Q: A tryptophan sits in a loop beside the strands that form this site on a T9SS type A sorting domain-containing protein from Bacteroides nordii. How does a 79-residue minibinder meet it?

Target: MNENEEPQNEESWNDKLSRNKVNIYPNPVRTELVVSISELPEPGYGQLIMFDMEGQQMYKGDVTTTYTIVQMESFETGVYIMKLMFGEQQSIWKIIKK

Starting binder: MSELEKFLYENLGGQFNKEAVEDFLDFLKSISSESTKKGVLKALKEKAKESDDVKFFKNLYIIDEDFRKLVLKFVKENQ

Here is the predicted structure of the unmutated complex.
């Protein structure tokens, strides 16, 4: 009997969001945010965009390696929305600047 | 599964779990009498005072037109 589909729903939910591939720290952040991606999804490069609470684009950069550093020292204290995009895949993250 | 649920499942990062998404959706069902962009935003702002997850979704609603449209559609579908 190979019916493991339903018992793994909570784990499948997290896995489909690629949560285990992406590590973002420190959060809250004071100066430098590290975006660590253990394996870049297809096509093997992507973009990182960060917005403030008013919708202003605060950062946009290419993601071509497993580690991207975003300098945030000059960002005002608050919550930011970070989008990672690789091909048609994206993920949306909450970043707290202190 | 609604289009909003699919969007959230496919696009949210690891800091959100299934319970956080379900709580947000339950909140949206509780305000289904709101049908306007401004009415939903007002309700989100009020709930955000007591829920950090809703605070994030409120900000996403403000900046992301596609997400905003899906939220409005979900609210209308649950009236």
């Amino acid at each position: 009997m190979n019916e493991n589909e339903e018992p793994q729903n909570e784990e499948s939910w997290n896995d489909k969001l690629s949560r285990n591939k992406v590590n973002i720290y420190p959060n809250p952040v004071r100066t430098e945010l590290v975006v660590s991606i253990s394996e870049l999804p297809e096509p093997g490069y992507g973009q990182l965009i960060m917005f403030d609470m008013e919708g202003q684009q605060m950062y946009k950069g290419d993601v071509t390696t497993t580690y991207t550093i975003v300098q945030m020292e000059s960002f005002e204290t608050g919550v930011y929305i970070m989008k990672l995009m690789f091909g048609e895949q994206q993920s949306i993250w909450k970043i707290i600047k202190k | 599964m609604s289009e909003l649920e699919k969007f959230l499942y496919e696009n949210l990062g690891g800091q959100f779990n299934k319970e956080a998404v379900e709580d947000f959706l339950d909140f949206l069902k509780s305000i289904s009498s709101e049908s306007t962009k401004k009415g939903v935003l007002k309700a989100l702002k009020e709930k955000a005072k007591e829920s950090d997850d809703v605070k994030f979704f409120k900000n996403l609603y403000i900046i992301d037109e596609d997400f905003r449209k899906l939220v409005l559609k979900f609210v209308k579908e649950n009236q």

A: All structures and binding effects here come from computation, not experiment. Binder helices 1 and 2 flank that tryptophan, W13. The end of helix 1 and the following loop hydrogen-bond to the backbone of target I92, while helix 4 covers a hydrophobic patch around target I81.

Q: Each round edits the template, the best binder so far. The first is Y9->F/G13->A/Q15->M/D64->W. On the target, Y9 contacts S12, W13 and K16, G13 hydrogen-bonds to R19 and I92, Q15 touches W93, and D64 pairs with K83. What happens?

A: The set is predicted to destabilize the complex greatly, leaving no reliable pose. Losing glycine's flexibility or the salt bridge could be responsible.

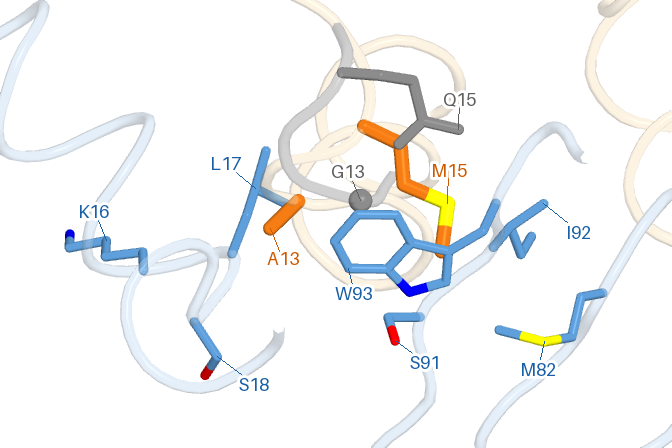
Binder edits Q15->M/G13->A are overlaid on the earlier pose near target S91, I92 and W93, with old side chains gray, new ones orange and target residues blue. Here and below, any dashes link polar atoms that lie close in one sampled model; the text follows the consensus of the predictions, so the two can differ.

Q: What about E5->V/D64->W? Binder E5 grazes target W13, and D64 forms that salt bridge.

A: Expected affinity falls steeply, and the binder cannot be placed with confidence. Tryptophan cannot supply a charge to pair with target K83, a plausible cause, though E5->V may contribute.

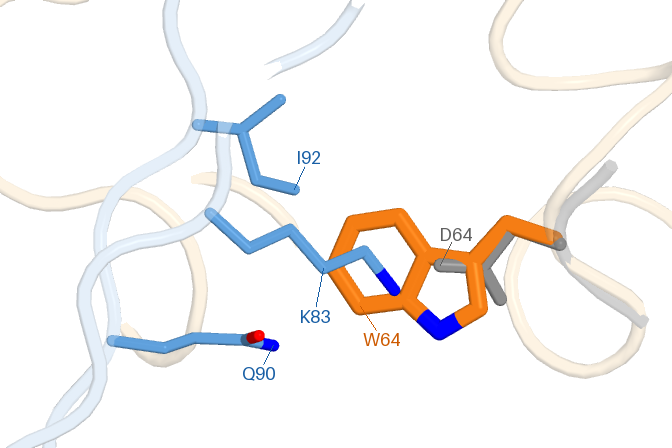
D64->W is overlaid on the earlier pose beside target K83, Q90 and I92.

Q: And Y9->K/N11->Y/L12->R/F56->L? Y9 rests on the target's tryptophan loop, N11 bonds to target Q90 and I92, L12 grazes target I92, and F56 covers target I81, I92, W93 and K94.

A: Strong destabilization is predicted, with no dependable pose. Several parts of the interface change together, so the cause is unclear.

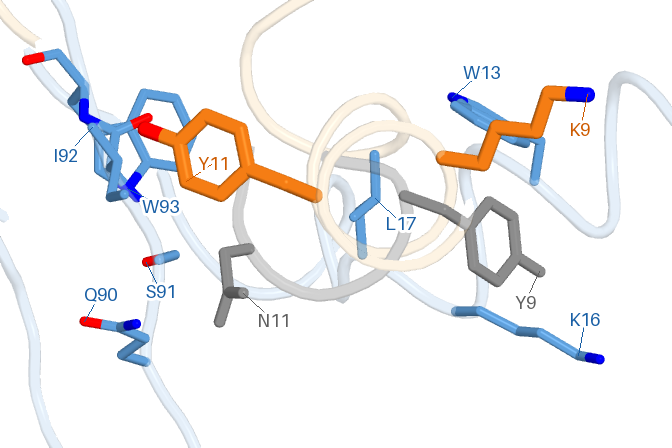
N11->Y/Y9->K is laid onto the earlier pose near target W13, K16, Q90 and I92.

Q: Suppose the edits are N11->Y/D52->N, replacing that partner of target Q90 and an aspartate that skims target K94?

A: Affinity is expected to stay about level, and the template stands. In a shifted pose, Y11 reaches target W13 and K16 and bonds to the target backbone from Q90 to I92. Binder F7, G13 and F56 lose target I92, so gains may offset losses.

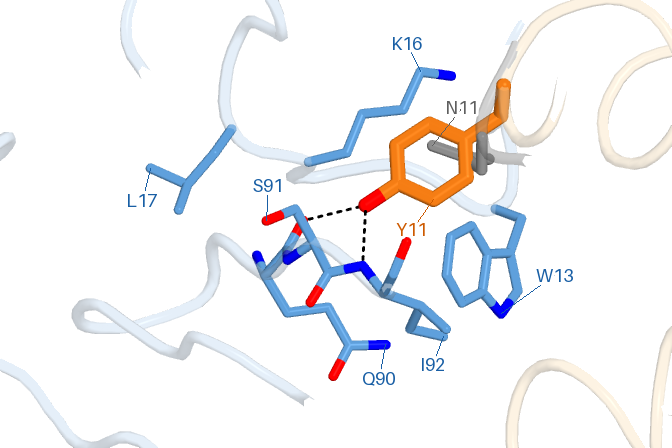
N11->Y appears near target W13, K16 and I92, with the old binder laid onto the new pose.

Q: What does L12->K/D53->K do? L12 lightly touches target L17, R19 and I92, and D53 just reaches target K94.

A: It is expected to reduce affinity sharply, and no trustworthy pose emerges. The new lysines may be repelled by positively charged target R19 and K94.

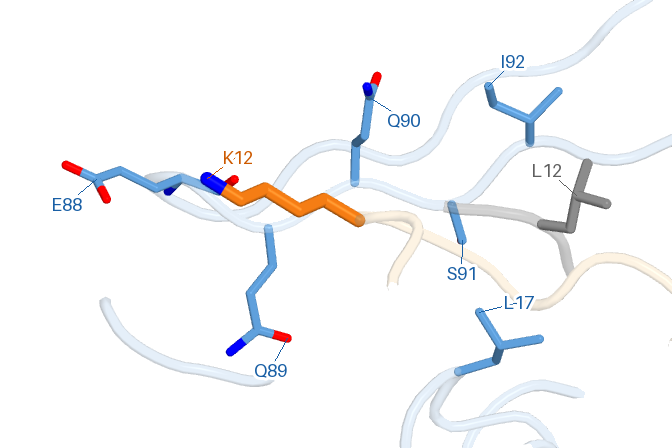
L12->K is overlaid on the earlier pose near target L17, Q90 and I92.

Q: How about D26->T/N59->G? D26 has no lasting target contact, while N59, in helix 4, leans on target M53.

A: This pair is predicted to stabilize the complex greatly and enters the template. G59 only brushes target M53 and I81, but binder K58 gains a hydrogen bond to the target M53 backbone and a salt bridge with target E54. Removing a side chain may let helix 4 settle against that loop, although neither edit is tested alone.

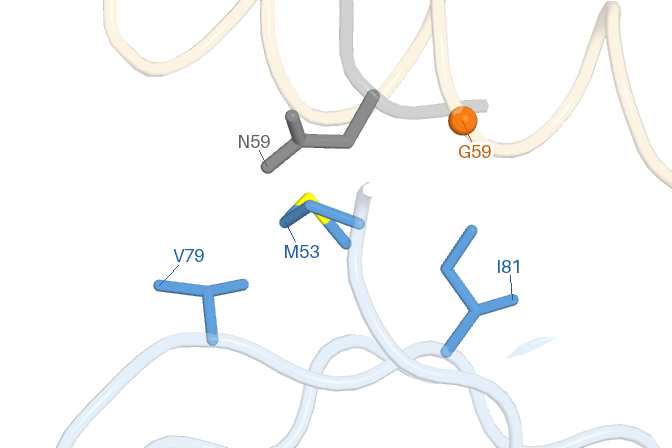
N59->G is shown beside target M53, V79 and I81.

Q: Next is F7->N/E10->Q/G13->A/F16->I. F7 lies against target I92 and G13 bonds to its backbone, while E10 and F16 graze target N14 and W13, respectively.

A: These edits are expected to reduce affinity. N7 and A13 no longer hold target I92, and binder N11 loses target Q90, suggesting a looser grip on that strand.

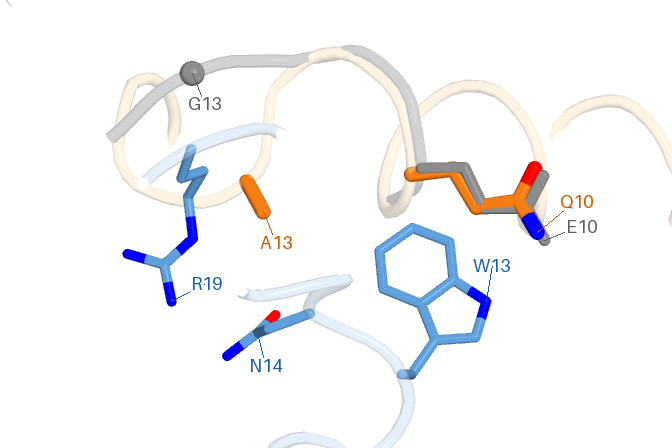
G13->A/E10->Q appears near target W13, N14 and R19, with the old binder laid onto the new pose.

Q: And K6->E/E10->K/F16->G/L72->I? K6 and L72 lack steady target contacts, and E10 and F16 have only those light touches.

A: The combination is predicted to stabilize the complex and is carried forward. K10 now lies against target K16, presumably through its hydrocarbon stem, since the charges are alike. The other edits make no lasting contact, so the interface explains little of the gain.

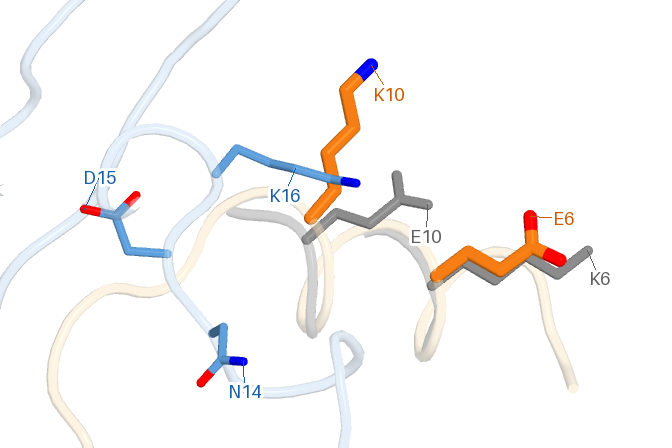
E10->K/K6->E is shown with target N14, D15 and K16.

Q: What follows from Y9->R/N11->D? Y9 rests on target W13, while N11 touches target Q90 and pairs with the target I92 backbone.

A: A large loss of affinity is expected. The pose shifts, R9 leaves the target, D11 keeps only glancing contacts, and binder G13 loses its backbone bond. A charge at position 11 may sit poorly against the strand, though the edits are not separated.

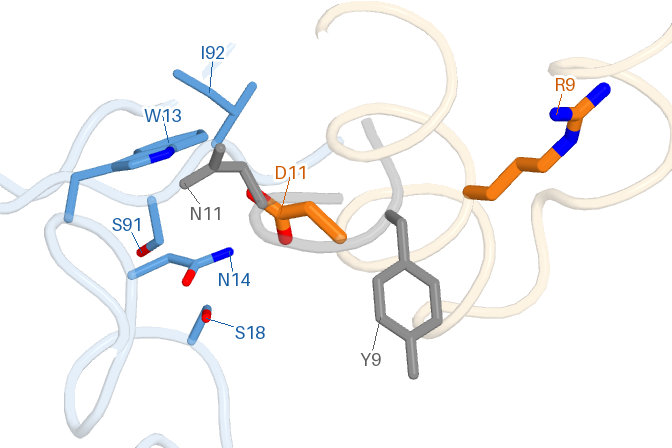
N11->D/Y9->R appears near target W13, S91 and I92, with the old binder laid onto the new pose.

Q: Consider G13->M/K18->N/F56->V/I63->Q. On the target, G13 bonds to I92, K18 touches W13, F56 covers I81, W93 and K94, and I63 meets F51, G55 and I81.

A: Together they are predicted to destabilize the complex severely, and the pose is uncertain. A smaller residue at 56 and a polar one at 63 probably cover the hydrophobic patch poorly, and methionine may crowd the binder loop.

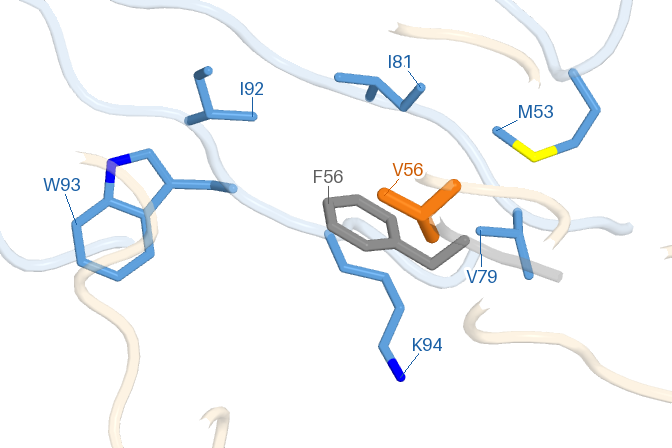
F56->V is shown among target I81, I92, W93 and K94.

Q: What of Y9->L/G13->D/K55->R/D64->H? The old residues contact target W13, I92, M53 and K83, in that order.

A: Affinity is expected to drop markedly. L9 and D13 lose their contacts, R55 keeps target M53, and H64 trades the salt bridge for contact with target Q90 and I92. The missing backbone bond and charge pair are likely costs.

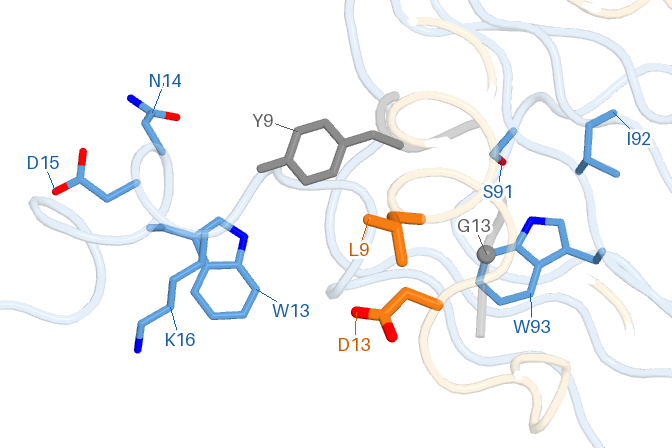
Y9->L/G13->D is shown near target W13, K16 and I92.

Q: And I62->F/I63->M, in helix 4? I62 skims the target's M53 to G55 loop, and I63 sits against target F51, G55 and I81.

A: The prediction is a greatly destabilized complex. Yet F62 now rests on target E54 and M63 keeps the same partners, so contacts do not explain it. Isoleucine's compact, branched shape may simply fit better.

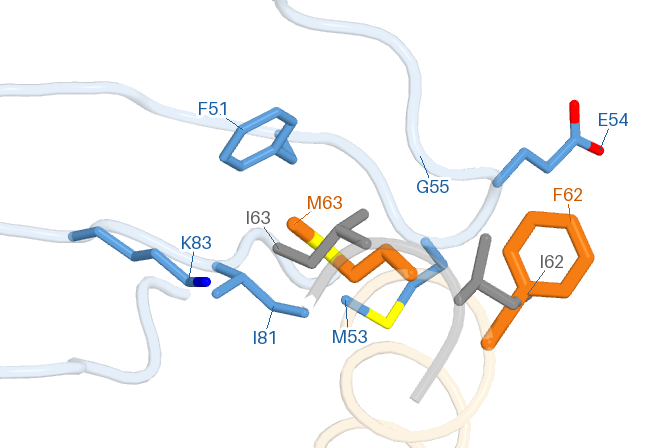
I63->M/I62->F is shown beside target F51, E54, G55 and I81.

Q: How does K10->Y/K18->I fare? Those lysines touch target K16 and W13, respectively.

A: It is expected to reduce affinity. Y10 keeps target K16 and bonds to the target L17 backbone, but I18 loses contact. The pose shifts, separating binder F7 from target I92 and loosening binder N11 from target Q90, which may outweigh the new bond.

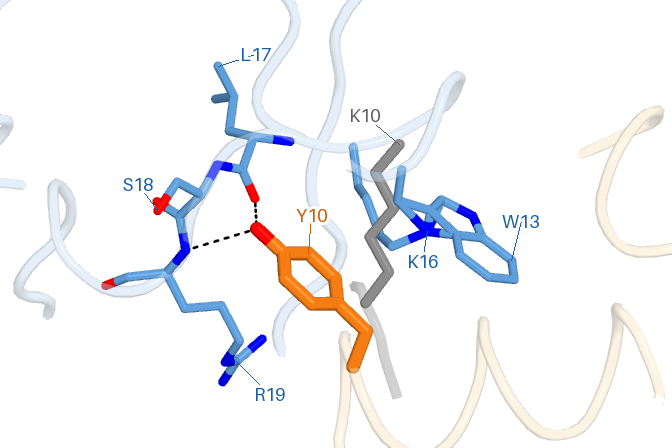
K10->Y appears near target K16 and L17, with the old binder laid onto the new pose.

Q: Then V21->A/F56->L? V21 touches target W13, and F56 spans target I81, W93 and K94.

A: This is predicted to destabilize the complex substantially. A21 still reaches target W13, but L56 misses target W93, and binder L60 loses target I81. Leucine probably cannot replace the broad aromatic ring, though its effect is not isolated.

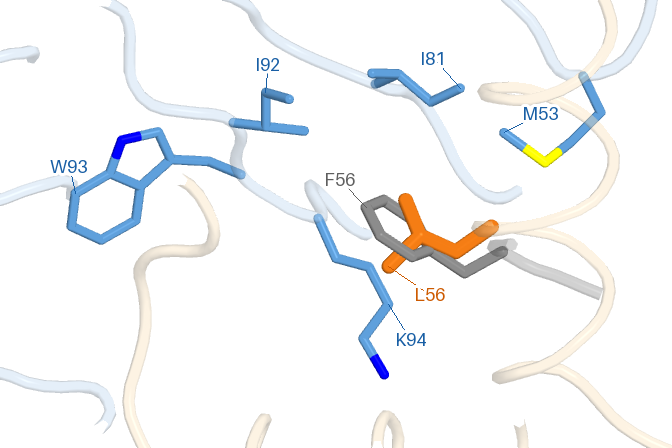
F56->L is shown with target I81, W93 and K94.

Q: What about L8->F/K18->R? L8 grazes target W13, and K18 lies against it.

A: Predicted stability is essentially unchanged, so the template stays. Both new side chains rest on target W13, while binder L12 loses target I92. Extra contact with the tryptophan seems to buy little.

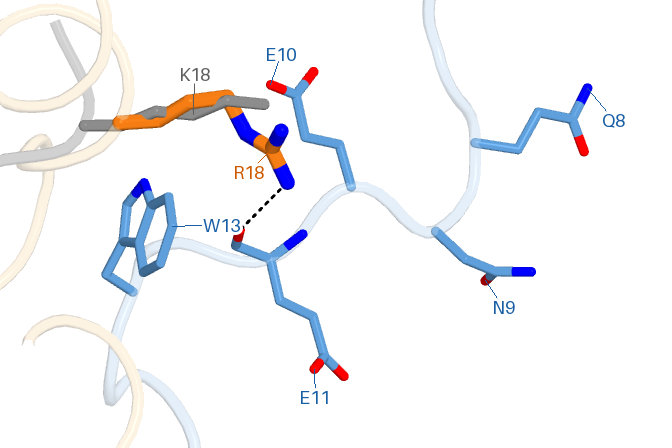
K18->R is shown near target E10, E11 and W13.

Q: And Y9->D/Y61->F? Y9 leans on target W13, and Y61 has no steady partner on the target.

A: The pair is expected to enhance affinity and joins the template. D9 only skims target W13, and F61 makes no lasting contact. Elsewhere, binder D52 and K55 gain target V79, and F56 regains target I92. Easing off the tryptophan may let helix 4 seat better, but either edit could be responsible.

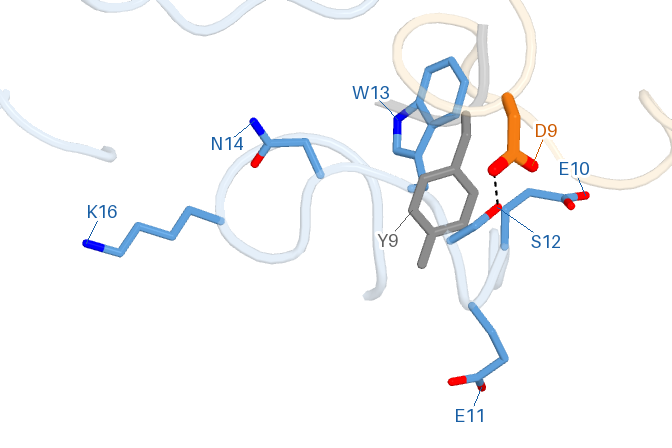
Y9->D is shown near target S12, W13 and K16.

Q: What happens with L8->M/N11->T/G59->M/I62->K? L8 now lacks a target contact, N11 bonds to target Q90 and I92, G59 grazes target M53 and I81, and I62 touches target E54.

A: They are predicted to destabilize the complex greatly. M59 presses on the target's M53 loop and I81, T11 loses the hydrogen bond to target Q90, and K62 loses contact. The pose shifts and binder G13 releases target I92. Bulk at 59 may prop the helix away, among other possible causes.

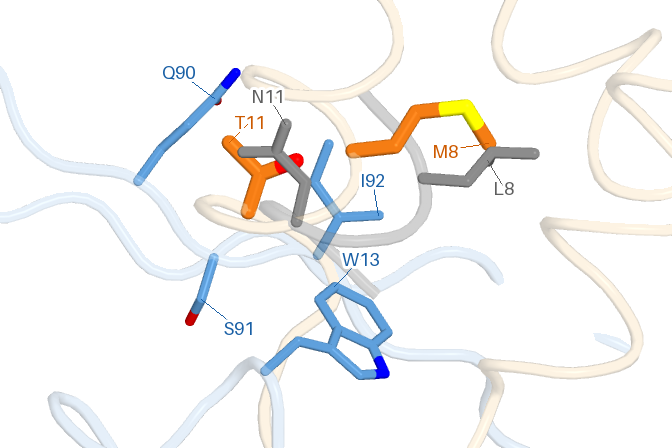
N11->T/L8->M is shown near target W13, Q90 and I92.

Q: Which design comes out best overall?

A: The template carrying K6->E/Y9->D/E10->K/F16->G/D26->T/N59->G/Y61->F/L72->I, a set expected to enhance affinity greatly over the start, with a confidently modelled interface.

Final binder: MSELEEFLDKNLGGQGNKEAVEDFLTFLKSISSESTKKGVLKALKEKAKESDDVKFFKGLFIIDEDFRKLVIKFVKENQ

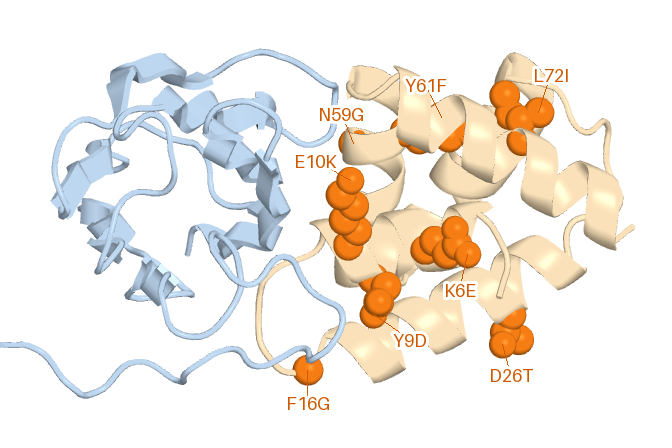
The whole final complex shows the target in pale blue and the binder in pale orange, with side chains that differ from the start as orange spheres.

Q: So what does this target want from a binder?

A: The predictions favor backbone pairing with target I92 through binder N11 and G13, with F7 and L12 alongside and N11 also bonding to target Q90. In helix 4, they favor aromatic F56, aliphatic L60 and branched I63 over the patch of target F51, I81, I92 and W93, with glycine at 59 and isoleucine at 62. Complementary charges line the rim: binder D53, K58 and D64 pair with target K94, E54 and K83, respectively. Close packing on target W13 appears dispensable.

They disfavor replacing binder G13 or D64, shrinking F56, adding bulk at 59 or 62, replacing I63, and placing aspartate at 11 or positive charges at 12 and 53. Because the edits come in groups, each of these single-position preferences remains an inference.